# Side-chain replacements in a nanobody against Deima_1782

The target is the bacterial UPF0225 protein Deima_1782.

Target sequence: MSTFSASTYPPFKPCPCGSGRSYSACCAPRHDGSRPAETAEALMRSRYSAYVLNIEPYIRASWHPDTCPEDLLLNDGTKWLSLKITGTEAGGPDDERGTVSFDAMYHLHGRKRRLRERSEFTRLNGAWVYVDGVIS

Starting nanobody, with both chains numbered sequentially: QVQLVESGGGLVQPRGSLRLSCAASGFSIKYFDMSWYRQAPGKEREMVSTIDPDGSYINYSDSVKGRFTISRDNAKNTVYLHMNSLKPEDTAVYYCNAFQPRYRPWGQGTQVTVSS

This is the structural model for those sequences.
């Protein structure tokens, strides 16, 4: 079943996740369900892109149901500027768990801000999902 | 786990004063804008005040300017709302909130009732 994105983001534009690949070659197949993320890092990048593109159904579907907030809020004035993956621990194609550390810059309330997190990911029914993270 | 706990509400007479506290656990507030909101019965939750991470930028709704003061103590992981010159229309449940960009934790709120 495809979880098609409601976004009209052009497929040949650079992927919002900053991978250097086009959206169609990077995160779009995760969003439309044709090629789910194979690693925790790929899931992290696809979730970041979903926040940039305001694809709430994907963000919820990729969040572990035990930790997903009831009041998920995307359209809050946050403008994401960049993502840098700073490290990973496990989370490969054959792993059941993994972590991804990242540094994301965003603009909110007229000021530039930084979100640094070590995020935990796990498999749920064979698919990678985000669990929670530690912000620093 | 992320938690915000409001306290300090109560029944107060008009023109009185009250101090609300919001204690955070499970994350550090020092990285985030913090806000107070309020919700009167049958009304939408409305912003009261916002304060940035270092306290250098503060915003108030027009209805509370000059009467309410927001502050934060990042070392104690706590946000405050000092309310002066209280009016019956300030009666509401008061909530604090952190502007974490993906998830907006809310507390259970604390009731403020200004008698008429």

All structures and binding effects described here were predicted by computation rather than measured.

## Trial 1: Y57->I and F99->I

The binder's Y57, in CDR2, grazed target R111, while F99, in CDR3, rested against target L108. With isoleucine at both positions, the modelled interface was essentially unchanged, and the starting sequence remained the working design.

I57 still grazed R111, I99 lay against target H109, and binder R102 gained a backbone hydrogen bond with target L73. Neither aromatic ring appeared essential.

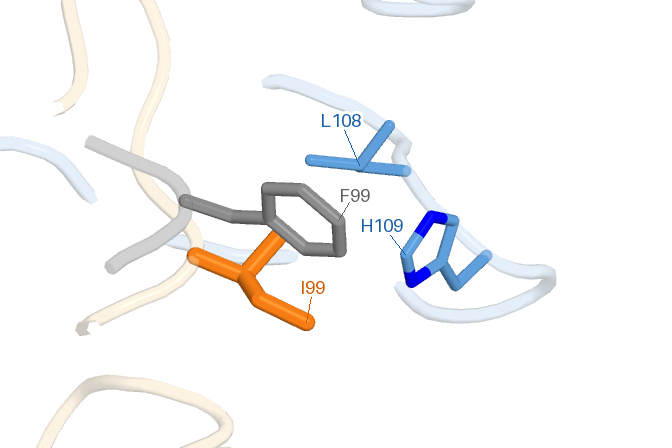
F99->I beside target L108 and H109, with the old side chain gray, the new one orange and target residues blue. The close-ups each come from a single predicted structure, whose polar contacts are dashed; a bond that most other predictions lack is treated as absent in the text.

## Trial 2: F32->L and R104->F

F32, in the binder's CDR1, had no steady target contact, and R104, in CDR3, lay against target L73 and D76. The pair of replacements was predicted to diminish binding and was dropped.

The variant could not be placed reliably. Phenylalanine may be a poor substitute for arginine beside an aspartate, though L32 could share the blame.

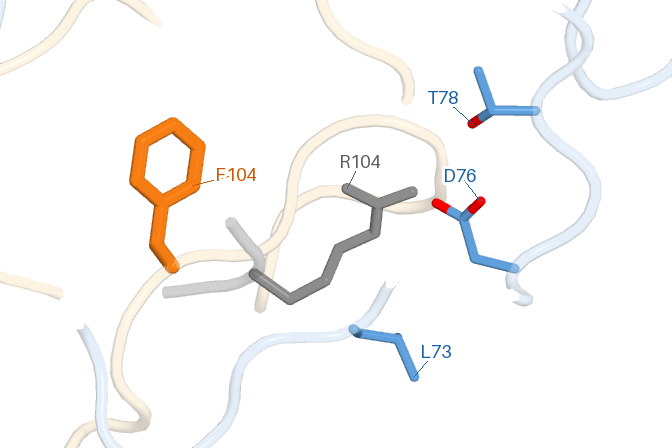
R104->F, overlaid on the earlier design's pose, near target L73, D76 and T78.

## Trial 3: F32->Y and R102->Y

The binder's non-contacting F32 gained a hydroxyl. Tyrosine also replaced CDR3 residue R102, which lay against helical target residue Y51 and formed a salt bridge with strand residue E117. The modelled interaction got much weaker.

No dependable pose emerged. Tyrosine offers packing surface but no positive charge, so loss of the salt bridge is a plausible cause.

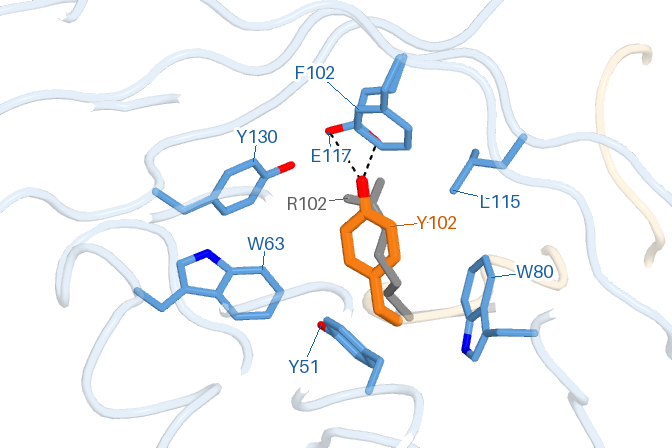
R102->Y among target residues including Y51, W80 and E117.

## Trial 4: Y31->L and F32->Y

Both replacements fell in CDR1, where binder Y31 touched the target's terminal S136 and F32 had no regular partner. The modelled interface deteriorated, leaving the working design unchanged.

The variant's position was uncertain. Leucine may have removed useful ring contact at the target's C-terminus, but its effect cannot be separated from that of Y32.

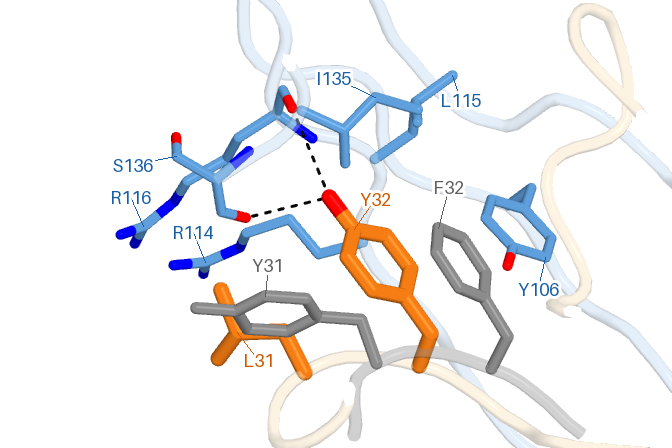
Y31->L and F32->Y near target L115, I135 and S136.

## Trial 5: F99->I, Q100->H and R102->F

In the binder's CDR3, F99 touched target L108, Q100 touched I135, and R102 engaged Y51 and E117. Replacing all three made the modelled interaction weaker.

The new contacts could not be established. Since I99 had been tolerated in trial 1, suspicion falls on H100 or on F102, which cannot pair with the charge of target E117.

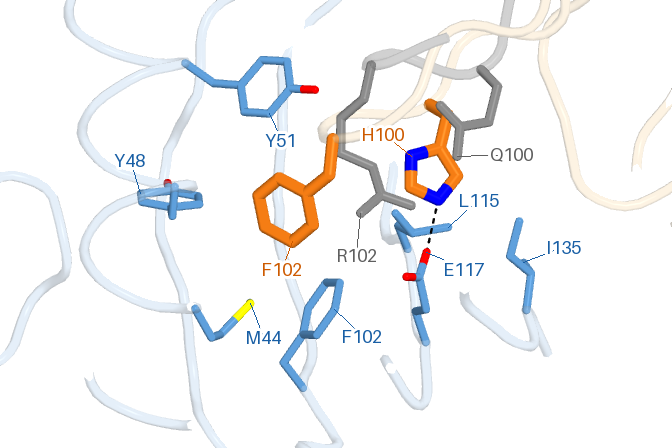
R102->F and Q100->H near target Y51, E117 and I135.

## Trial 6: R102->N and Y103->P

Binder R102 reached target Y51 and E117, and its neighbor Y103 leaned on P69 in a target loop. These replacements were predicted to diminish binding sharply.

No credible binding geometry was found. Asparagine is short and neutral, while proline removes the aromatic ring and restricts the backbone; either could have unsettled CDR3.

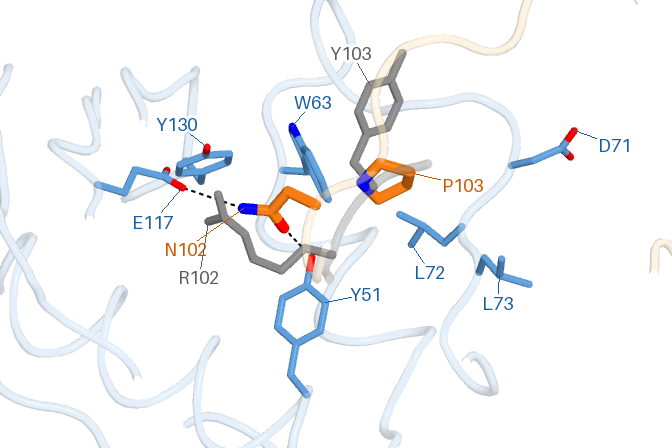
R102->N and Y103->P near target Y51, L73 and E117.

## Trial 7: F32->W, I58->K and F99->V

Neither F32 nor CDR2 residue I58 of the binder touched the target steadily, whereas F99 lay on target L108. The modelled interface improved, and this variant became the working design.

W32 reached target I135, V99 touched both L108 and H109, and K58 remained without a steady partner. Binder Y31 gained a hydrogen bond to the I135 backbone, and R102 a backbone bond with target L73. The larger indole plausibly reached hydrophobic surface that phenylalanine had missed, although no replacement was tested alone.

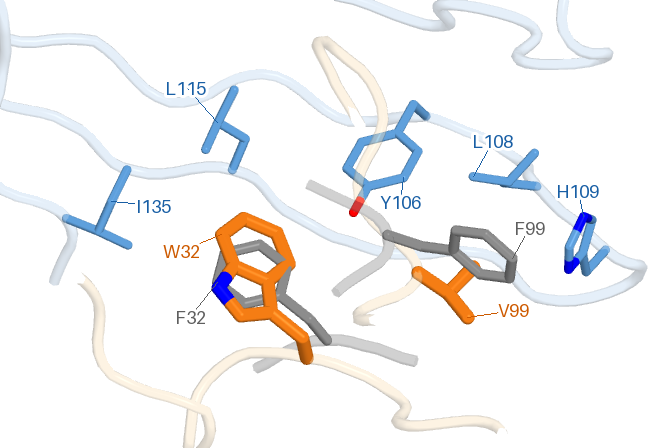
F99->V and F32->W beside target L108, H109 and I135.

## Trial 8: R102->E and Y103->L

Binder R102 now lay against target Y51 and W80, alongside its E117 salt bridge and L73 backbone bond. Y103 still touched target P69. With glutamate and leucine in their places, the modelled interaction became far weaker.

The pose was unreliable. Glutamate would bring a negative charge toward E117, probably turning attraction into repulsion, and losing the Y103 ring may have added to the cost.

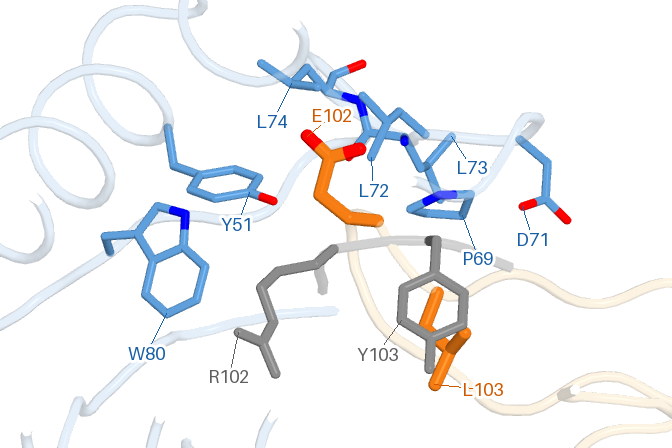
R102->E and Y103->L, overlaid on the earlier design's pose, near target Y51, P69 and W80.

## Trial 9: W32->F, Y103->H and R104->Y

Binder W32 contacted target I135, Y103 contacted P69, and R104 touched L73 while forming a salt bridge with D76. The modelled interface deteriorated severely with these replacements.

The variant had no well-defined placement. Smaller rings at 32 and 103 and the missing charge at 104 could each have contributed, even with R102 intact.

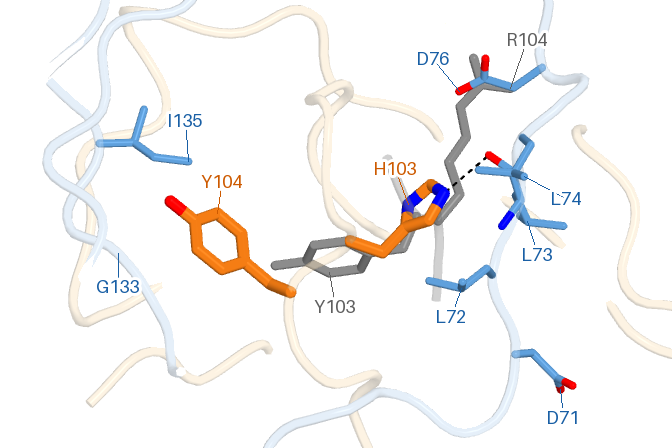
Y103->H and R104->Y near target L72, L73 and D76.

## Trial 10: P53->L and Y57->W

In the binder's CDR2, P53 brushed target R113 and Y57 lay against R111, both strand residues. This pair was predicted to boost binding and was carried into the working design.

L53 still only brushed R113, and W57 kept the R111 contact. Binder D33 added a salt bridge with R111, while Y31 lost its hydrogen bond to target I135. A broad indole suits arginine's flat, charged group and may have helped position it for D33, though releasing the proline could also have mattered.

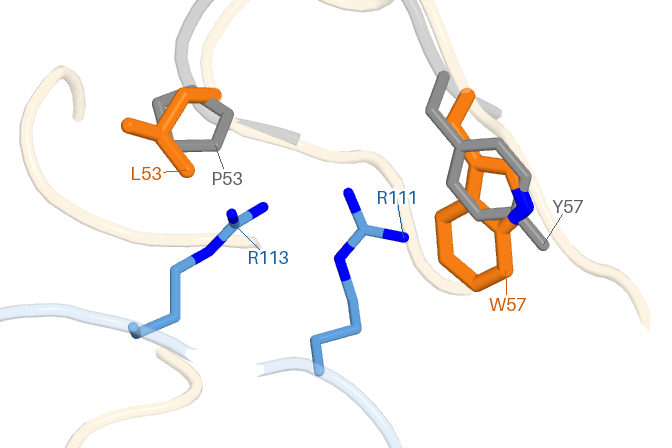
Y57->W and P53->L beside target R111 and R113.

## Trial 11: Q100->T, R102->Y and Y103->M

Binder Q100 made only glancing contact with target D76 and L108. R102 engaged target Y51, W80 and E117, and Y103 touched P69. The modelled interaction got substantially weaker, so the variant was set aside.

The binder shifted position. T100 grazed target N75, M103 lay on L73, and Y102 touched Y51, L115 and E117, hydrogen bonding to the last. Binder W32 gained contact with L115, but R104 lost its salt bridge with target D76. The new packing and neutral hydrogen bond apparently could not make up for the lost charge pairs.

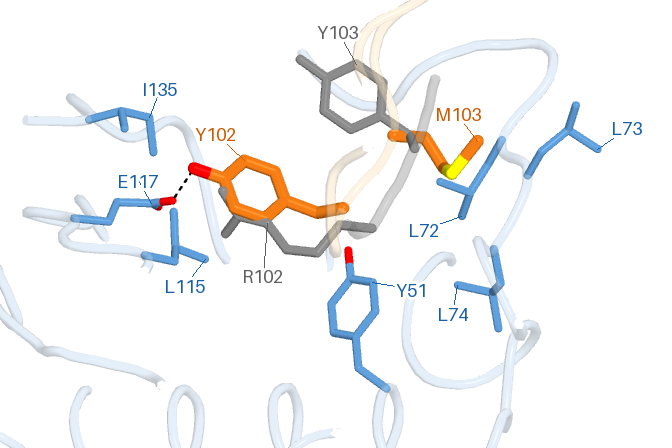
R102->Y and Y103->M near target Y51, L73, L115 and E117.

## Trial 12: L53->K and V99->E

Binder L53 had marginal contact with target R113, and V99 sat against L108 and the loop residue H109. With both made charged, the modelled interaction got stronger, and the working design took on both replacements.

E99 rested against H109 and hydrogen bonded to it, and binder framework residue Y37 also bonded to H109. Binder W32 added contact with target L115, and Q100 gained a backbone hydrogen bond to N75, while R104 lost its salt bridge with D76. Satisfying the histidine's polar ring is the likelier source of the gain. K53 placed a like charge near R113, so its contacts explain no benefit.

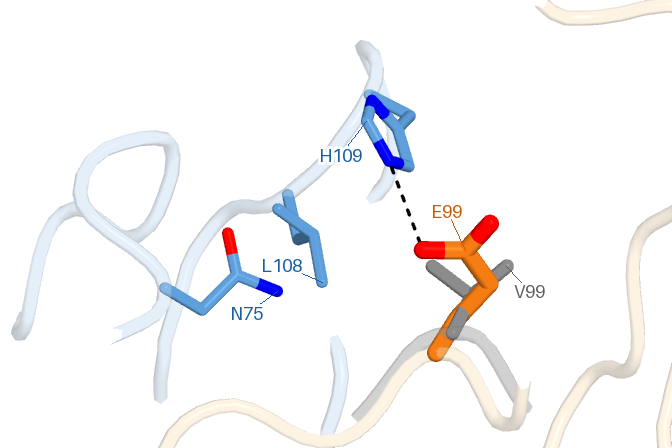
V99->E beside target N75, L108 and H109.

## Trial 13: W32->F and R102->Q

Binder W32 spanned target L115 and I135, while R102 lay against Y51, W80 and L115 and paired with E117. A steep loss of binding was predicted for these replacements.

F32 kept only I135. Q102 retained Y51 and W80 and made a backbone hydrogen bond to target D76, but lacked the salt bridge. Binder D33 and E99 gained contact with target R113, and E99 a backbone bond to Y106, whereas Q100 and R104 lost their hydrogen bonds to the target's L73–N75 stretch. Those losses, along with the missing charge and L115 contacts, probably outweighed the gains.

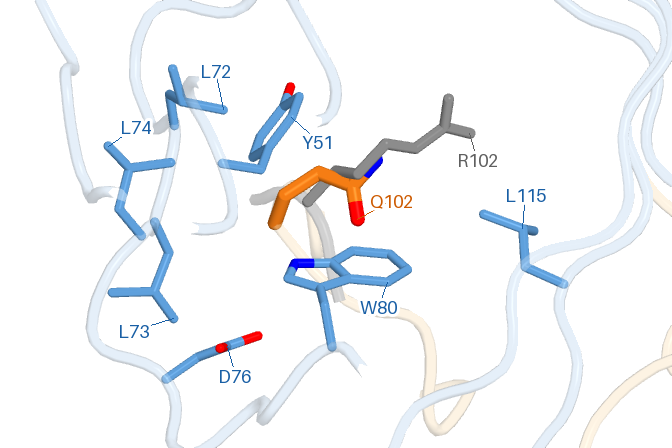
R102->Q near target Y51, D76, W80 and L115.

## Trial 14: Y31->F, D52->F and R102->E

Binder Y31 touched target I135, D52 in CDR2 skimmed R111, and R102 held its packing contacts and E117 salt bridge. The modelled interface deteriorated drastically.

No trustworthy pose was obtained. Charge reversal beside E117 is the leading suspect, as in trial 8, but F52 also removed an acid near the target's arginines.

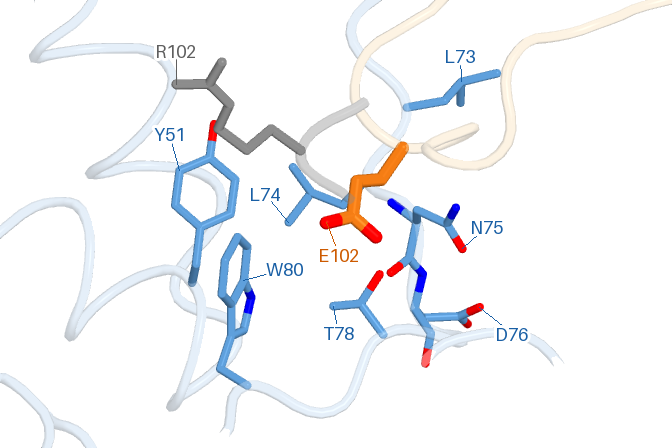
R102->E, overlaid on the earlier design's pose, near target Y51, T78 and W80.

## Trial 15: Y31->N and R102->L

Binder Y31 lay on target I135, and R102 contacted Y51, W80, L115 and E117. Asparagine and leucine at these positions were predicted to diminish binding greatly.

N31 had no steady contact. L102 preserved the packing on Y51, W80 and L115 and added a backbone hydrogen bond to Y51, but could not pair with E117. Binder R104 regained its salt bridge with target D76, while it and Q100 lost their hydrogen bonds to the target's L73–N75 stretch. Hydrophobic fit at 102 seems insufficient, though losing Y31 may also have hurt.

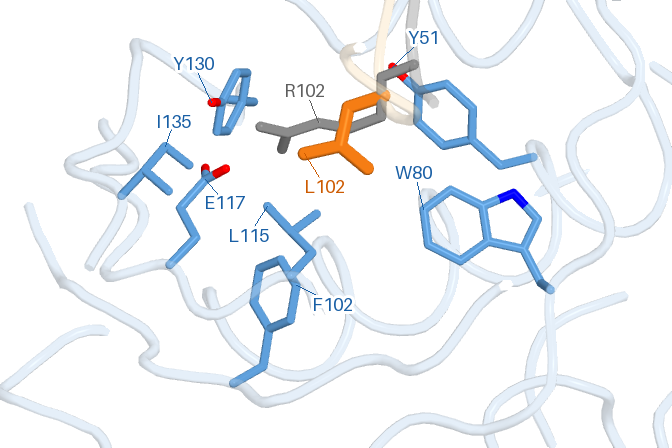
R102->L among target Y51, W80, L115 and E117.

## Trial 16: E99->L and R104->L

Binder E99 hydrogen bonded to target H109. R104 bonded to the target's L73 backbone through its own, and both touched and hydrogen bonded to N75. Leucine at both positions left the modelled interaction much weaker.

The variant's placement was unresolved. Neither leucine can form side-chain hydrogen bonds, but position 99 had accepted nonpolar residues before, making R104->L the stronger suspect.

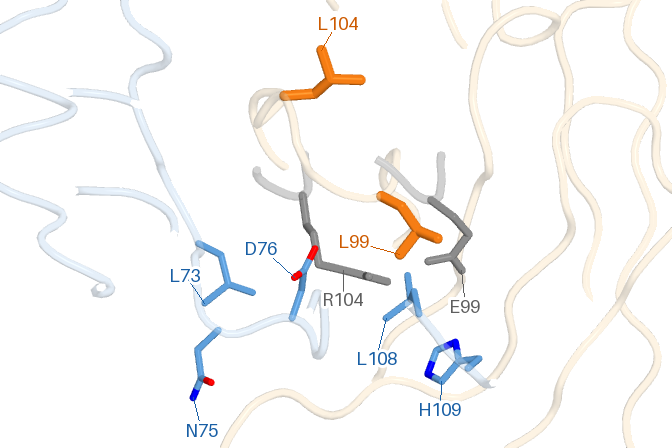
E99->L and R104->L near target L73, N75 and H109.

## Trial 17: P101->V and R104->W

CDR3 residue P101 nestled against target T78, W80 and Y106, with a backbone hydrogen bond to T78, while binder R104 held target L73 and N75. The modelled interface deteriorated markedly, and the working design stood.

No convincing pose remained. Proline probably both shaped CDR3 and fitted against the aromatic rings, and tryptophan may be ill suited to the polar loop beside 104.

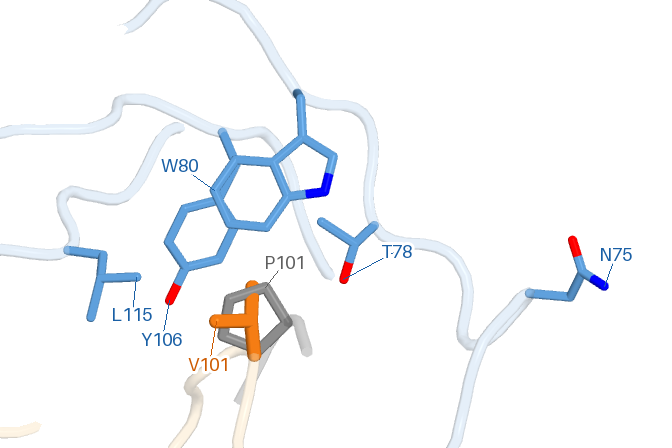
P101->V near target T78, W80 and Y106.

## The resulting design and what the target favors

The best design was the one from trial 12, carrying F32->W, P53->K, Y57->W, I58->K and F99->E. Its modelled interaction was far stronger than that of the starting nanobody, and its interface was predicted with confidence.

Final sequence: QVQLVESGGGLVQPRGSLRLSCAASGFSIKYWDMSWYRQAPGKEREMVSTIDKDGSWKNYSDSVKGRFTISRDNAKNTVYLHMNSLKPEDTAVYYCNAEQPRYRPWGQGTQVTVSS

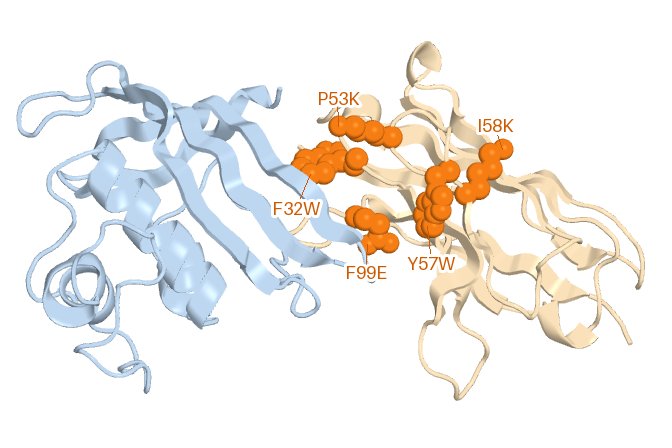
The final complex, with the target pale blue, the binder pale orange and side chains that differ from the start as orange spheres.

The predictions favor keeping the binder's P101–R104 stretch of CDR3 intact. Position 102 appears to need a long, positive side chain that lies along target Y51, W80 and L115 and pairs with E117. Proline suits 101, against target T78, W80 and Y106; tyrosine suits 103, against P69 and L72; and arginine suits 104, beside L73 and N75. Every variant altering this stretch fared worse, although each carried several replacements.

Around that core, the predictions favor large aromatics at binder 31 and 32 to cover target I135, with tryptophan at 32 also reaching L115. Target R111 and R113 are matched by the acidic D33, with W57 lying against R111. Target H109 is well served by hydrogen-bonding partners, E99 and Y37, with framework M47 packed alongside. K53 and K58 came with improvements but have no demonstrated value of their own.

The changes to avoid, by these predictions, are neutralizing or reversing the charge at binder 102, putting hydrophobic or aromatic residues at 104, and shrinking the rings at 31, 32 or 103.